# Design review: a minibinder for restriction endonuclease subunit S

The target is bacterial restriction endonuclease subunit S, or possibly one domain of it: MNKMKKVPEIRFKEFAEDWENTDASIIFKTYFDKNHPDLPVLSASQEYGMIIREDVGFKVQHNKENEAGYKRVLPGQFVIHLRSFQGGFAHSDVEGITSPAYTIIEFRDKSQQDDIFWKYVLTSKEFIKRLETVTYGIRDGRSISFEDFSELGFNVPDIKEQRKIGKTLTVIDTLIRKLEQKLEKLRNIKQSLLNLMFVSVNRGGTLH

The starting binder has 76 residues in three helices: MSEEIDPKEFREFLAQLPEEVEELLDKLEEYLFEGAKELLKKFRDALLAFLSGEGTPEEVMEAYREIVEEVERREQ

In silico complex, binder last:
Amino acid sequence: MNKMKKVPEIRFKEFAEDWENTDASIIFKTYFDKNHPDLPVLSASQEYGMIIREDVGFKVQHNKENEAGYKRVLPGQFVIHLRSFQGGFAHSDVEGITSPAYTIIEFRDKSQQDDIFWKYVLTSKEFIKRLETVTYGIRDGRSISFEDFSELGFNVPDIKEQRKIGKTLTVIDTLIRKLEQKLEKLRNIKQSLLNLMFVSVNRGGTLH
Amino acid sequence: MSEEIDPKEFREFLAQLPEEVEELLDKLEEYLFEGAKELLKKFRDALLAFLSGEGTPEEVMEAYREIVEEVERREQ
């Protein structure tokens, strides 16, 4: 009974004041740097963020002139890429270069923002859903501009809270993966046992 | 035991979350059941929805409470 009174509009206002709905434009800015063709080429992975593209040496050497135009990415930055609707923004924990068609963004104040916290937020289902809404008028599923992203608001805690929340999300995801692995093993054992039971029981009378 | 969800209490809960969650997660892993994954996903999704500006503290706390209740049920 009393729990339903725990979410008054006034309390959300006070809480939101501490965790203000802050526009992305206040937190992030674009980053542009090119002419680093000797850095490794990065690919945007939906699951892993920016990863070093596995290349044979001839591919890298053949592309050096084009790669001078590629954009540098630094650890802790994010990439708005062509497939952001499918997996959100790609976080990078490595230095490299990537497509000039992508937009690189970084924190305006690195001391106040945690990149692991933001990795989880900017790859979440709810964020991806918001990206789809913002790009409704674009129609073709084109890249999201920084201007579109910059108008989105977020519930942003201070840096200490960001670090704790990011750690918790990491622990939760680790456990989900462990449980999936353990449950998959149990399902396989169960299926093997059932198969053995059916072979033993049905040996003499099976419909063919 | 639990009272009205005060925004100040919710913020404090989030700030202490790693310690409380780790103990509960160890117990969930120990009990290993199909529903544990779904409970964890619900909590993660509720937390991310709130942080992304689309969810509510009440949804986060409800999902967390479901984990606590399930662990407590199995410890009996």
């Amino acid at each position: 009974m009393n729990k339903m009174k725990k979410v008054p509009e006034i309390r959300f206002k006070e809480f939101a004041e501490d965790w203000e709905n802050t526009d992305a434009s206040i937190i992030f800015k674009t980053y542009f740097d090119k002419n680093h063709p000797d850095l490794p080429v990065l690919s945007a992975s939906q699951e892993y963020g920016m990863i070093i593209r596995e290349d044979v040496g001839f591919k890298v050497q053949h592309n050096k002139e084009n790669e001078a135009g590629y954009k540098r990415v630094l650890p802790g930055q994010f990439v708005i890429h062509l497939r952001s609707f499918q997996g959100g923004f790609a976080h990078s924990d490595v230095e490299g270069i990537t497509s000039p068609a992508y937009t690189i963004i970084e924190f305006r104040d690195k001391s106040q923002q945690d990149d692991i916290f933001w990795k989880y937020v900017l790859t979440s289902k709810e964020f991806i859903k918001r990206l789809e809404t913002v790009t409704y008028g674009i129609r073709d599923g084109r890249s999201i501009s920084f201007e579109d992203f910059s108008e989105l608001g977020f519930n942003v805690p201070d840096i200490k809270e960001q670090r704790k929340i990011g750690k918790t999300l990491t622990v939760i995801d680790t456990l989900i993966r462990k449980l999936e692995q353990k449950l998959e093993k149990l399902r396989n054992i169960k299926q093997s046992l059932l198969n053995l039971m059916f072979v033993s029981v049905n040996r003499g009378g099976t419909l063919h | 035991m639990s009272e009205e969800i005060d925004p100040k209490e919710f913020r404090e809960f989030l700030a202490q979350l790693p310690e409380e969650v780790e103990e509960l997660l160890d117990k969930l892993e120990e009990y290993l059941f199909e529903g544990a994954k779904e409970l964890l996903k619900k909590f993660r999704d509720a937390l991310l929805a709130f942080l992304s500006g689309e969810g509510t503290p009440e949804e986060v706390m409800e999902a967390y409470r479901e984990i606590v209740e399930e662990v407590e049920r199995r410890e009996q």

The site follows a long target helix whose hydrophobic stripe (Ile165, Leu169, Ile172, Leu175, Ile176, Leu179, Leu183) is edged by charged residues. Nearby lie the target's Trp19, a strand carrying Asn155, and a mostly helical stretch from Phe117 to Arg130. All structures and outcomes here come from computational prediction, and none is measured.

## 1. Binder positions 21 and 50

The candidate changes valine 21 to isoleucine and phenylalanine 50 to tyrosine. The valine touches target Thr168, and the phenylalanine lies against target Phe15 and Trp19. Set against the parent sequence, this variant is a weaker predicted binder and is dropped. It has no reliable placement. The added hydroxyl may suit the aromatic patch poorly, but neither change is isolated.

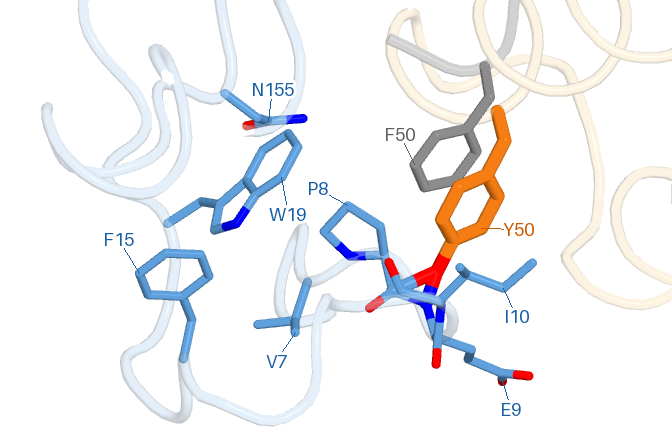
Phenylalanine 50 to tyrosine, old side chain gray and new orange, with target residues including Phe15, Trp19 and Asn155 in blue. In every panel, a dashed line is a polar contact in that particular model; the text follows the consensus of the predictions, so the two can differ.

## 2. Binder positions 33 and 44

Phenylalanine 33 to methionine comes with arginine 44 to isoleucine. The phenylalanine grazes target Leu183, while the arginine pairs with target Asp173 and touches Ile176. Predicted binding suffers, so the parent sequence stays. The modelled complex is uncertain, though losing the salt bridge is a plausible cost.

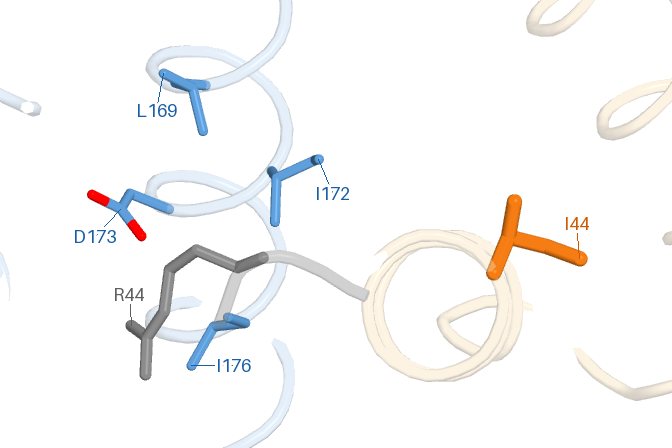
Arginine 44 to isoleucine, overlaid on the earlier pose, near target Asp173 and Ile176.

## 3. Binder positions 41 and 54

Lysine 41 to glutamate and glutamate 54 to alanine replace residues that form salt bridges with target Glu180 and Arg130, respectively. The pair appears to boost computed binding and is carried forward. The binder shifts: its Glu41 touches target Ile176 near the like-charged Glu180, and its Ala54 brushes target Glu126. These contacts do not explain the gain.

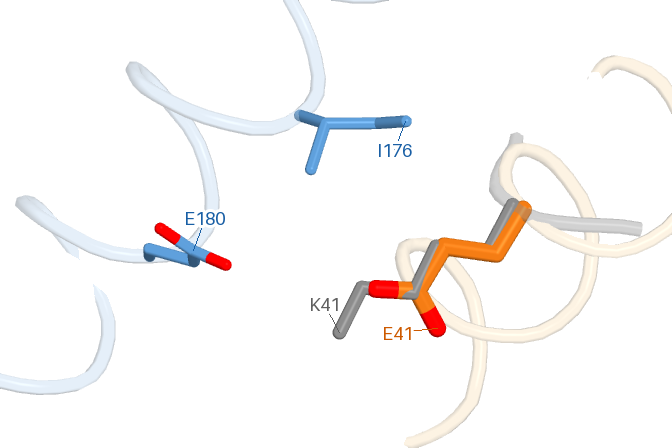
Lysine 41 to glutamate beside target Ile176 and Glu180.

## 4. Binder positions 15 and 57

Here alanine 15 to glutamine and proline 57 to phenylalanine are examined. The alanine skims target Lys164, and the proline has no lasting contact. Modelled binding is diminished, and both are dropped. Binder Gln15 makes a backbone hydrogen bond with target Lys164, and the new ring meets target Ile10 and Phe12, additions that leave the decline unexplained.

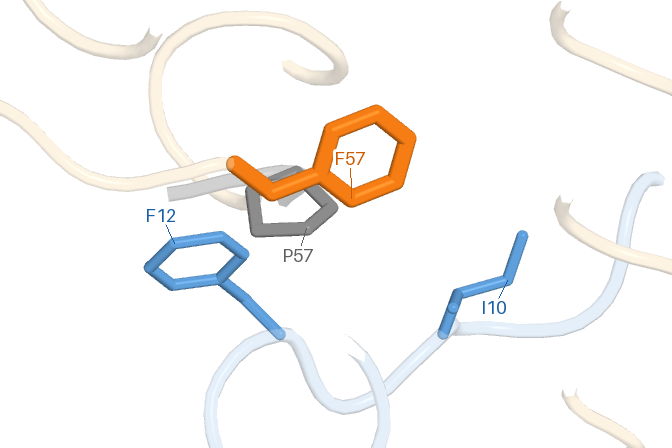
Proline 57 to phenylalanine with target Ile10 and Phe12.

## 5. Binder positions 27 and 41

Lysine 27 to leucine and glutamate 41 to valine alter residues touching target Met1 and Ile176, respectively. The predicted effect on binding is about neutral, and the parent sequence stays. In a shifted pose, the leucine has no regular partner and the valine keeps target Ile176. Position 41 may therefore not need a charge.

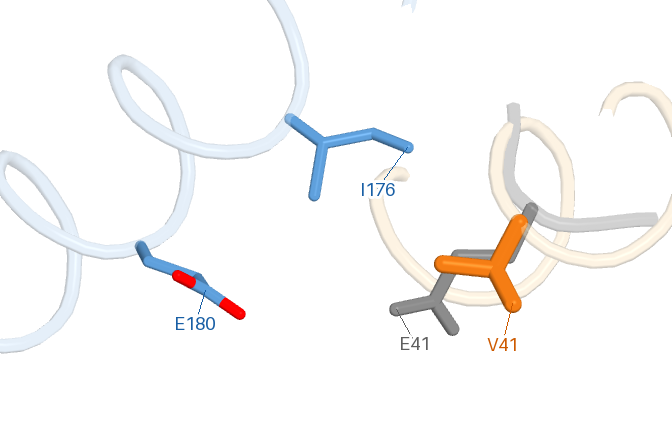
Glutamate 41 to valine near target Ile176 and Glu180.

## 6. Binder positions 54 and 57

This candidate changes alanine 54 to threonine and proline 57 to valine. The alanine just reaches target Glu126, and the proline lacks a consistent contact. The modelled interaction suffers, and neither is kept. The threonine still grazes target Glu126, and the valine meets target Phe12. As in candidate 4, reaching that ring accompanies a decline the contacts cannot explain.

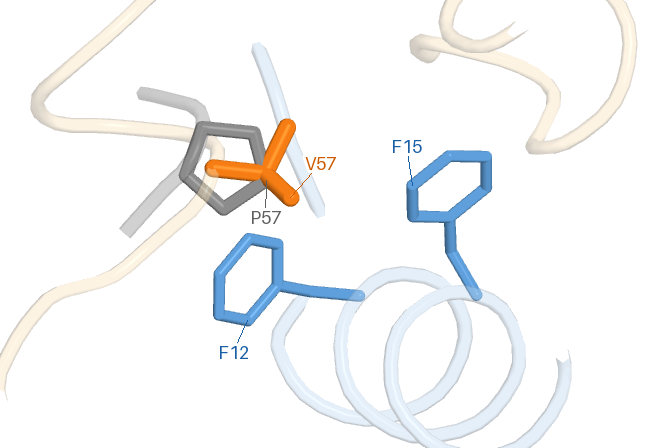
Proline 57 to valine with target Phe12 and Phe15.

## 7. Binder positions 37 and 47

Lysine 37 to phenylalanine and leucine 47 to serine both fall in the second helix. The lysine touches target Ile176 and pairs with Glu180, while the leucine rests on target Leu169. This variant is a far weaker predicted binder than the parent sequence and is discarded. Its placement is uncertain. Serine probably gives up hydrophobic packing, although the bulky ring could also interfere.

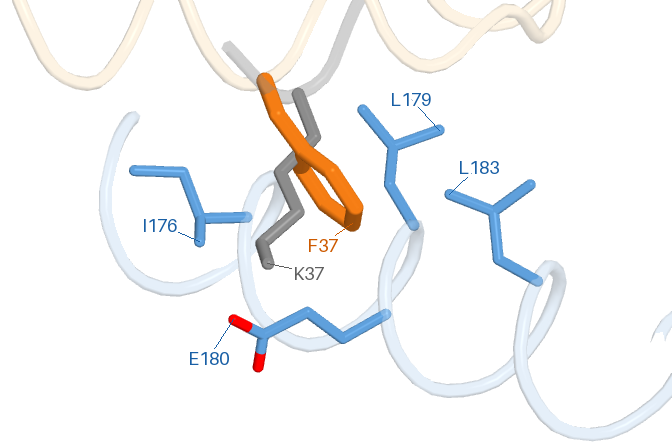
Lysine 37 to phenylalanine among target Ile176, Leu179, Glu180 and Leu183.

## 8. Binder positions 29 and 72

Glutamate 29 to valine and glutamate 72 to arginine replace the salt-bridge partners of target Lys182 and Lys5, respectively. Computed binding suffers greatly, and both are rejected. No dependable complex emerges. Removing two acids and adding a base may spoil the charge match with these lysines.

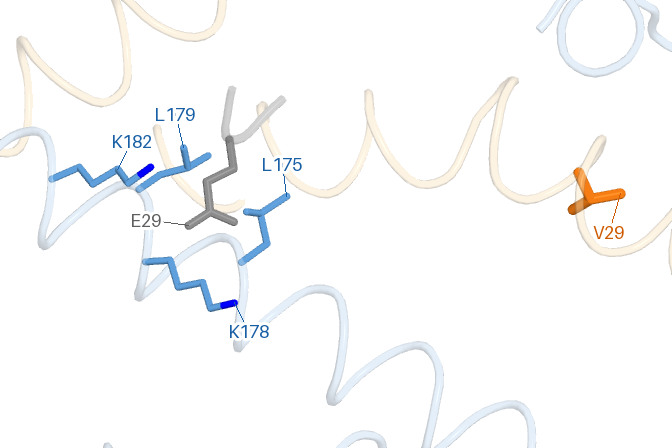
Glutamate 29 to valine, overlaid on the earlier pose, near target Lys178 and Lys182.

## 9. Binder positions 5 and 21

Isoleucine 5 to valine joins valine 21 to isoleucine. Binder Ile5, in a loop, shares a backbone hydrogen bond with target Ile10, and binder Val21 grazes target Val171 and Ile172. The pair appears to boost predicted binding greatly and enters the parent sequence.

The binder repositions, releasing its Val5 and seating its Ile21 against target Ile172. Its Arg11 also gains target Trp19. The overall fit may matter more than either side chain. Since candidate 1 also carries Ile21, tyrosine becomes the likelier culprit there, though the backgrounds differ.

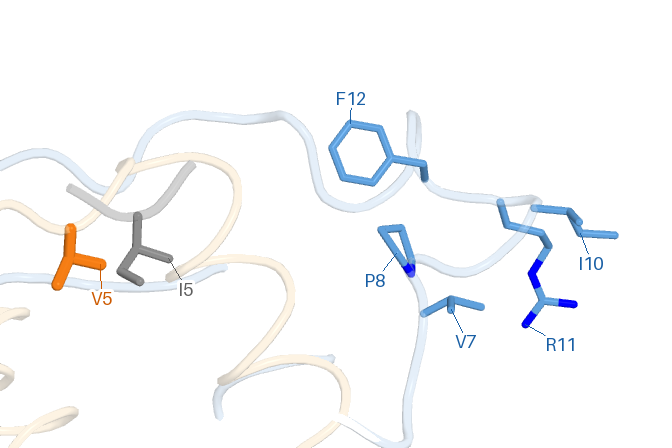
Isoleucine 5 to valine near target Ile10, Arg11 and Phe12.

## 10. Binder positions 52 and 72

Here the changes are serine 52 to threonine and glutamate 72 to aspartate. The serine touches target Phe127 and makes a backbone hydrogen bond with Arg130, while the glutamate now has no stable partner. Modelled binding is sharply diminished, and neither is retained. The contacts are unchanged and offer no explanation, although threonine's extra methyl might crowd the helix end.

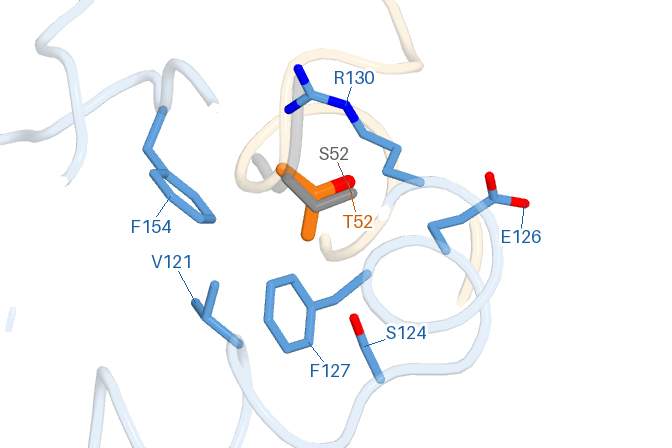
Serine 52 to threonine beside target Phe127 and Arg130.

## 11. Binder positions 6 and 37

Aspartate 6 to serine accompanies lysine 37 to valine. The aspartate has no persistent contact, and the lysine lies along target Ile176 and Glu180. The effect on predicted binding is favorable, and both are kept. The serine stays free, while the valine meets target Leu179 and Glu180. A compact hydrophobic group may suit this stretch of the stripe, but its contribution is not isolated.

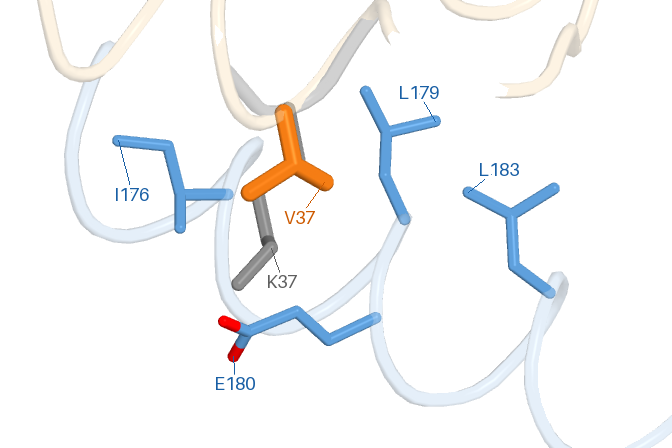
Lysine 37 to valine with target Ile176, Leu179 and Glu180.

## 12. Binder positions 21 and 25

This candidate returns isoleucine 21 to valine and changes leucine 25 to lysine. The isoleucine touches target Thr168 and Ile172, and the leucine touches target Val171 and Leu175. The computed interaction benefits, and both are adopted.

Binder Val21 meets target Thr168 and Val171, and the lysine keeps target Leu175, perhaps through its hydrocarbon stem while its charge stays solvated. Binder Leu32 and Leu47 gain target Leu179 and Leu169, respectively, suggesting better seating along the stripe.

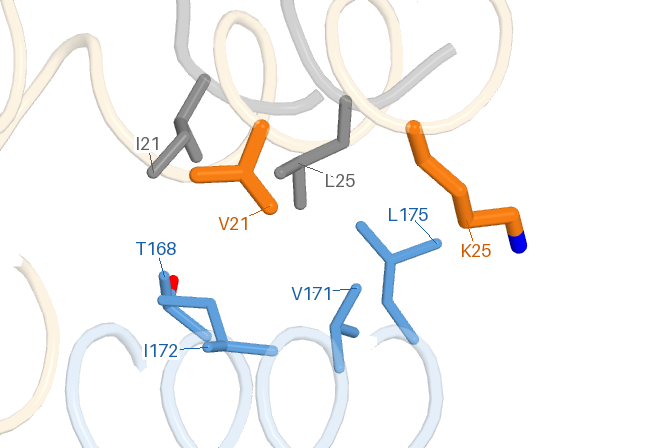
Isoleucine 21 to valine and leucine 25 to lysine, with target Thr168, Val171, Ile172 and Leu175.

## 13. Binder positions 48 and 51

Leucine 48 to tyrosine comes with leucine 51 to valine. The first leucine contacts target Tyr120, Val121, Ser124 and Leu169. The second contacts target Phe117, Val121 and Ile165 and bonds backbone to backbone with Asn155. The variant is expected to bind far more weakly than the parent sequence and is dropped. Both positions lose target Val121, and the Ser124 contact and Asn155 bond disappear. Leucine's shape probably fits this surface better than a larger ring or a shorter branch.

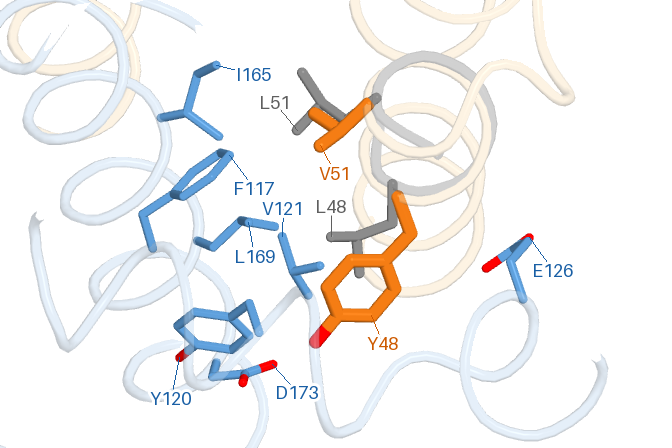
Leucine 48 to tyrosine and leucine 51 to valine near target Phe117, Tyr120 and Val121, with the old binder overlaid on the new pose.

## 14. Binder positions 33 and 34

Phenylalanine 33 to lysine and glutamate 34 to aspartate alter loop residues that, respectively, brush target Leu183 and pair with target Arg187. Predicted binding suffers, so the parent sequence stands. Both contacts survive, but binder Leu32 loses target Leu179, suggesting that the loop sits less well.

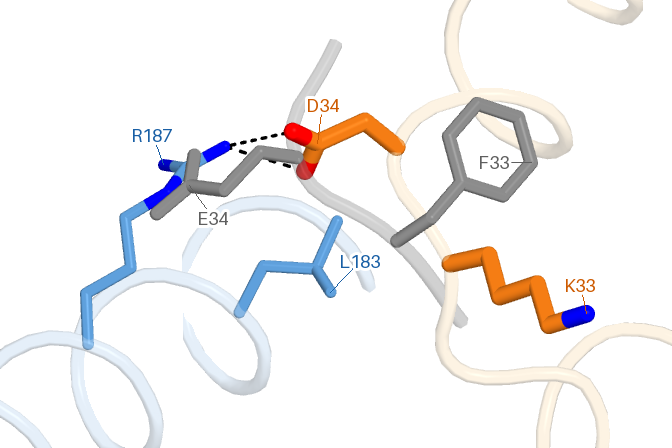
Phenylalanine 33 to lysine and glutamate 34 to aspartate, with target Leu183 and Arg187.

## 15. Binder positions 18 and 33

Proline 18 to valine is paired with phenylalanine 33 to glutamate. The proline rests on target Lys164, and the phenylalanine skims target Leu183. The pair appears to compromise modelled binding severely and is rejected. The valine adds target Lys167 and the glutamate forms a salt bridge with target Lys182, but binder Leu32 loses target Leu179 and Leu183. The lost hydrophobic packing may outweigh an exposed charge pair.

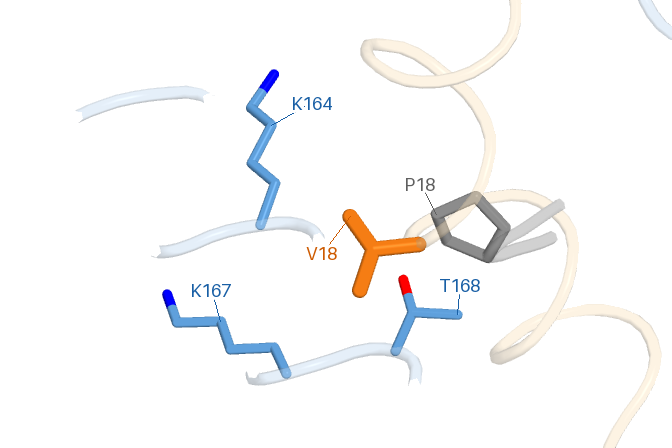
Proline 18 to valine near target Lys164, Lys167 and Thr168.

## 16. Binder positions 36 and 50

Here alanine 36 to glycine and phenylalanine 50 to valine are examined. The alanine grazes target Leu179, and the phenylalanine contacts target Trp19 and Asn155. Predicted binding is greatly diminished, and neither is kept. Neither new residue holds a contact, and the binder shifts, its Arg11 and Leu14 also losing target Trp19. The ring may organize this cluster, though glycine could also loosen the helix.

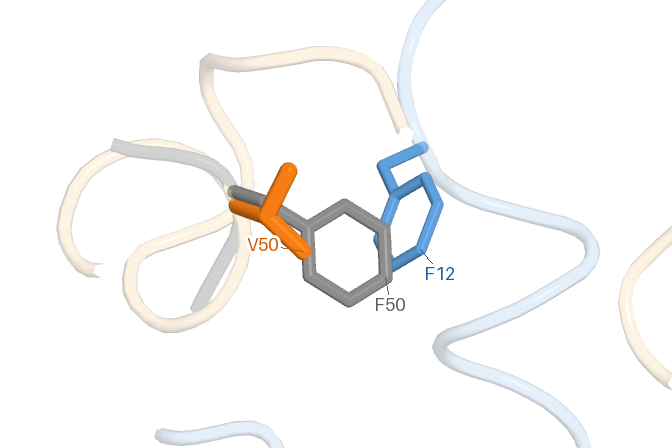
Phenylalanine 50 to valine with target Phe12, the old binder overlaid on the new pose.

## The resulting design and what the target favors

Candidate 12 is the best overall, with far better predicted binding than the start. It carries Val5, Ser6, Lys25, Val37, Glu41 and Ala54, with Val21 restored: MSEEVSPKEFREFLAQLPEEVEELKDKLEEYLFEGAVELLEKFRDALLAFLSGAGTPEEVMEAYREIVEEVERREQ

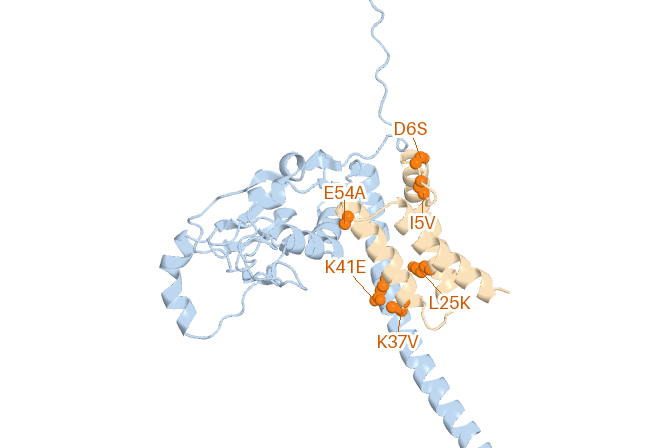
The final complex, target pale blue and binder pale orange, with side chains that differ from the start as orange spheres.

The predictions favor a hydrophobic face on the binder's second helix. Its Val37, Leu40, Phe43 and Leu47 follow the target's stripe, and its Leu48 and Leu51 cover target Val121. Binder Phe50 joins Phe10, Arg11 and Leu14 around target Trp19, while binder Leu32 covers the stripe's far end. Along the edges, the favored design pairs binder Arg11, Glu29, Glu34, Arg44 and Asp45 with target Glu161, Lys178, Arg187, Asp173 and Lys125, respectively. Binder position 21 accepts valine or isoleucine depending on context, 25 accepts lysine, and 41 tolerates varied chemistry.

Because changes come in pairs, single-position preferences remain inferences. The predictions argue against reshaping binder positions 47, 48 and 50 to 52, removing the charges at 29 and 44, placing a charge at 33, or reaching for target Phe12 from 57. They also disfavor new peripheral contacts that come at the expense of hydrophobic packing.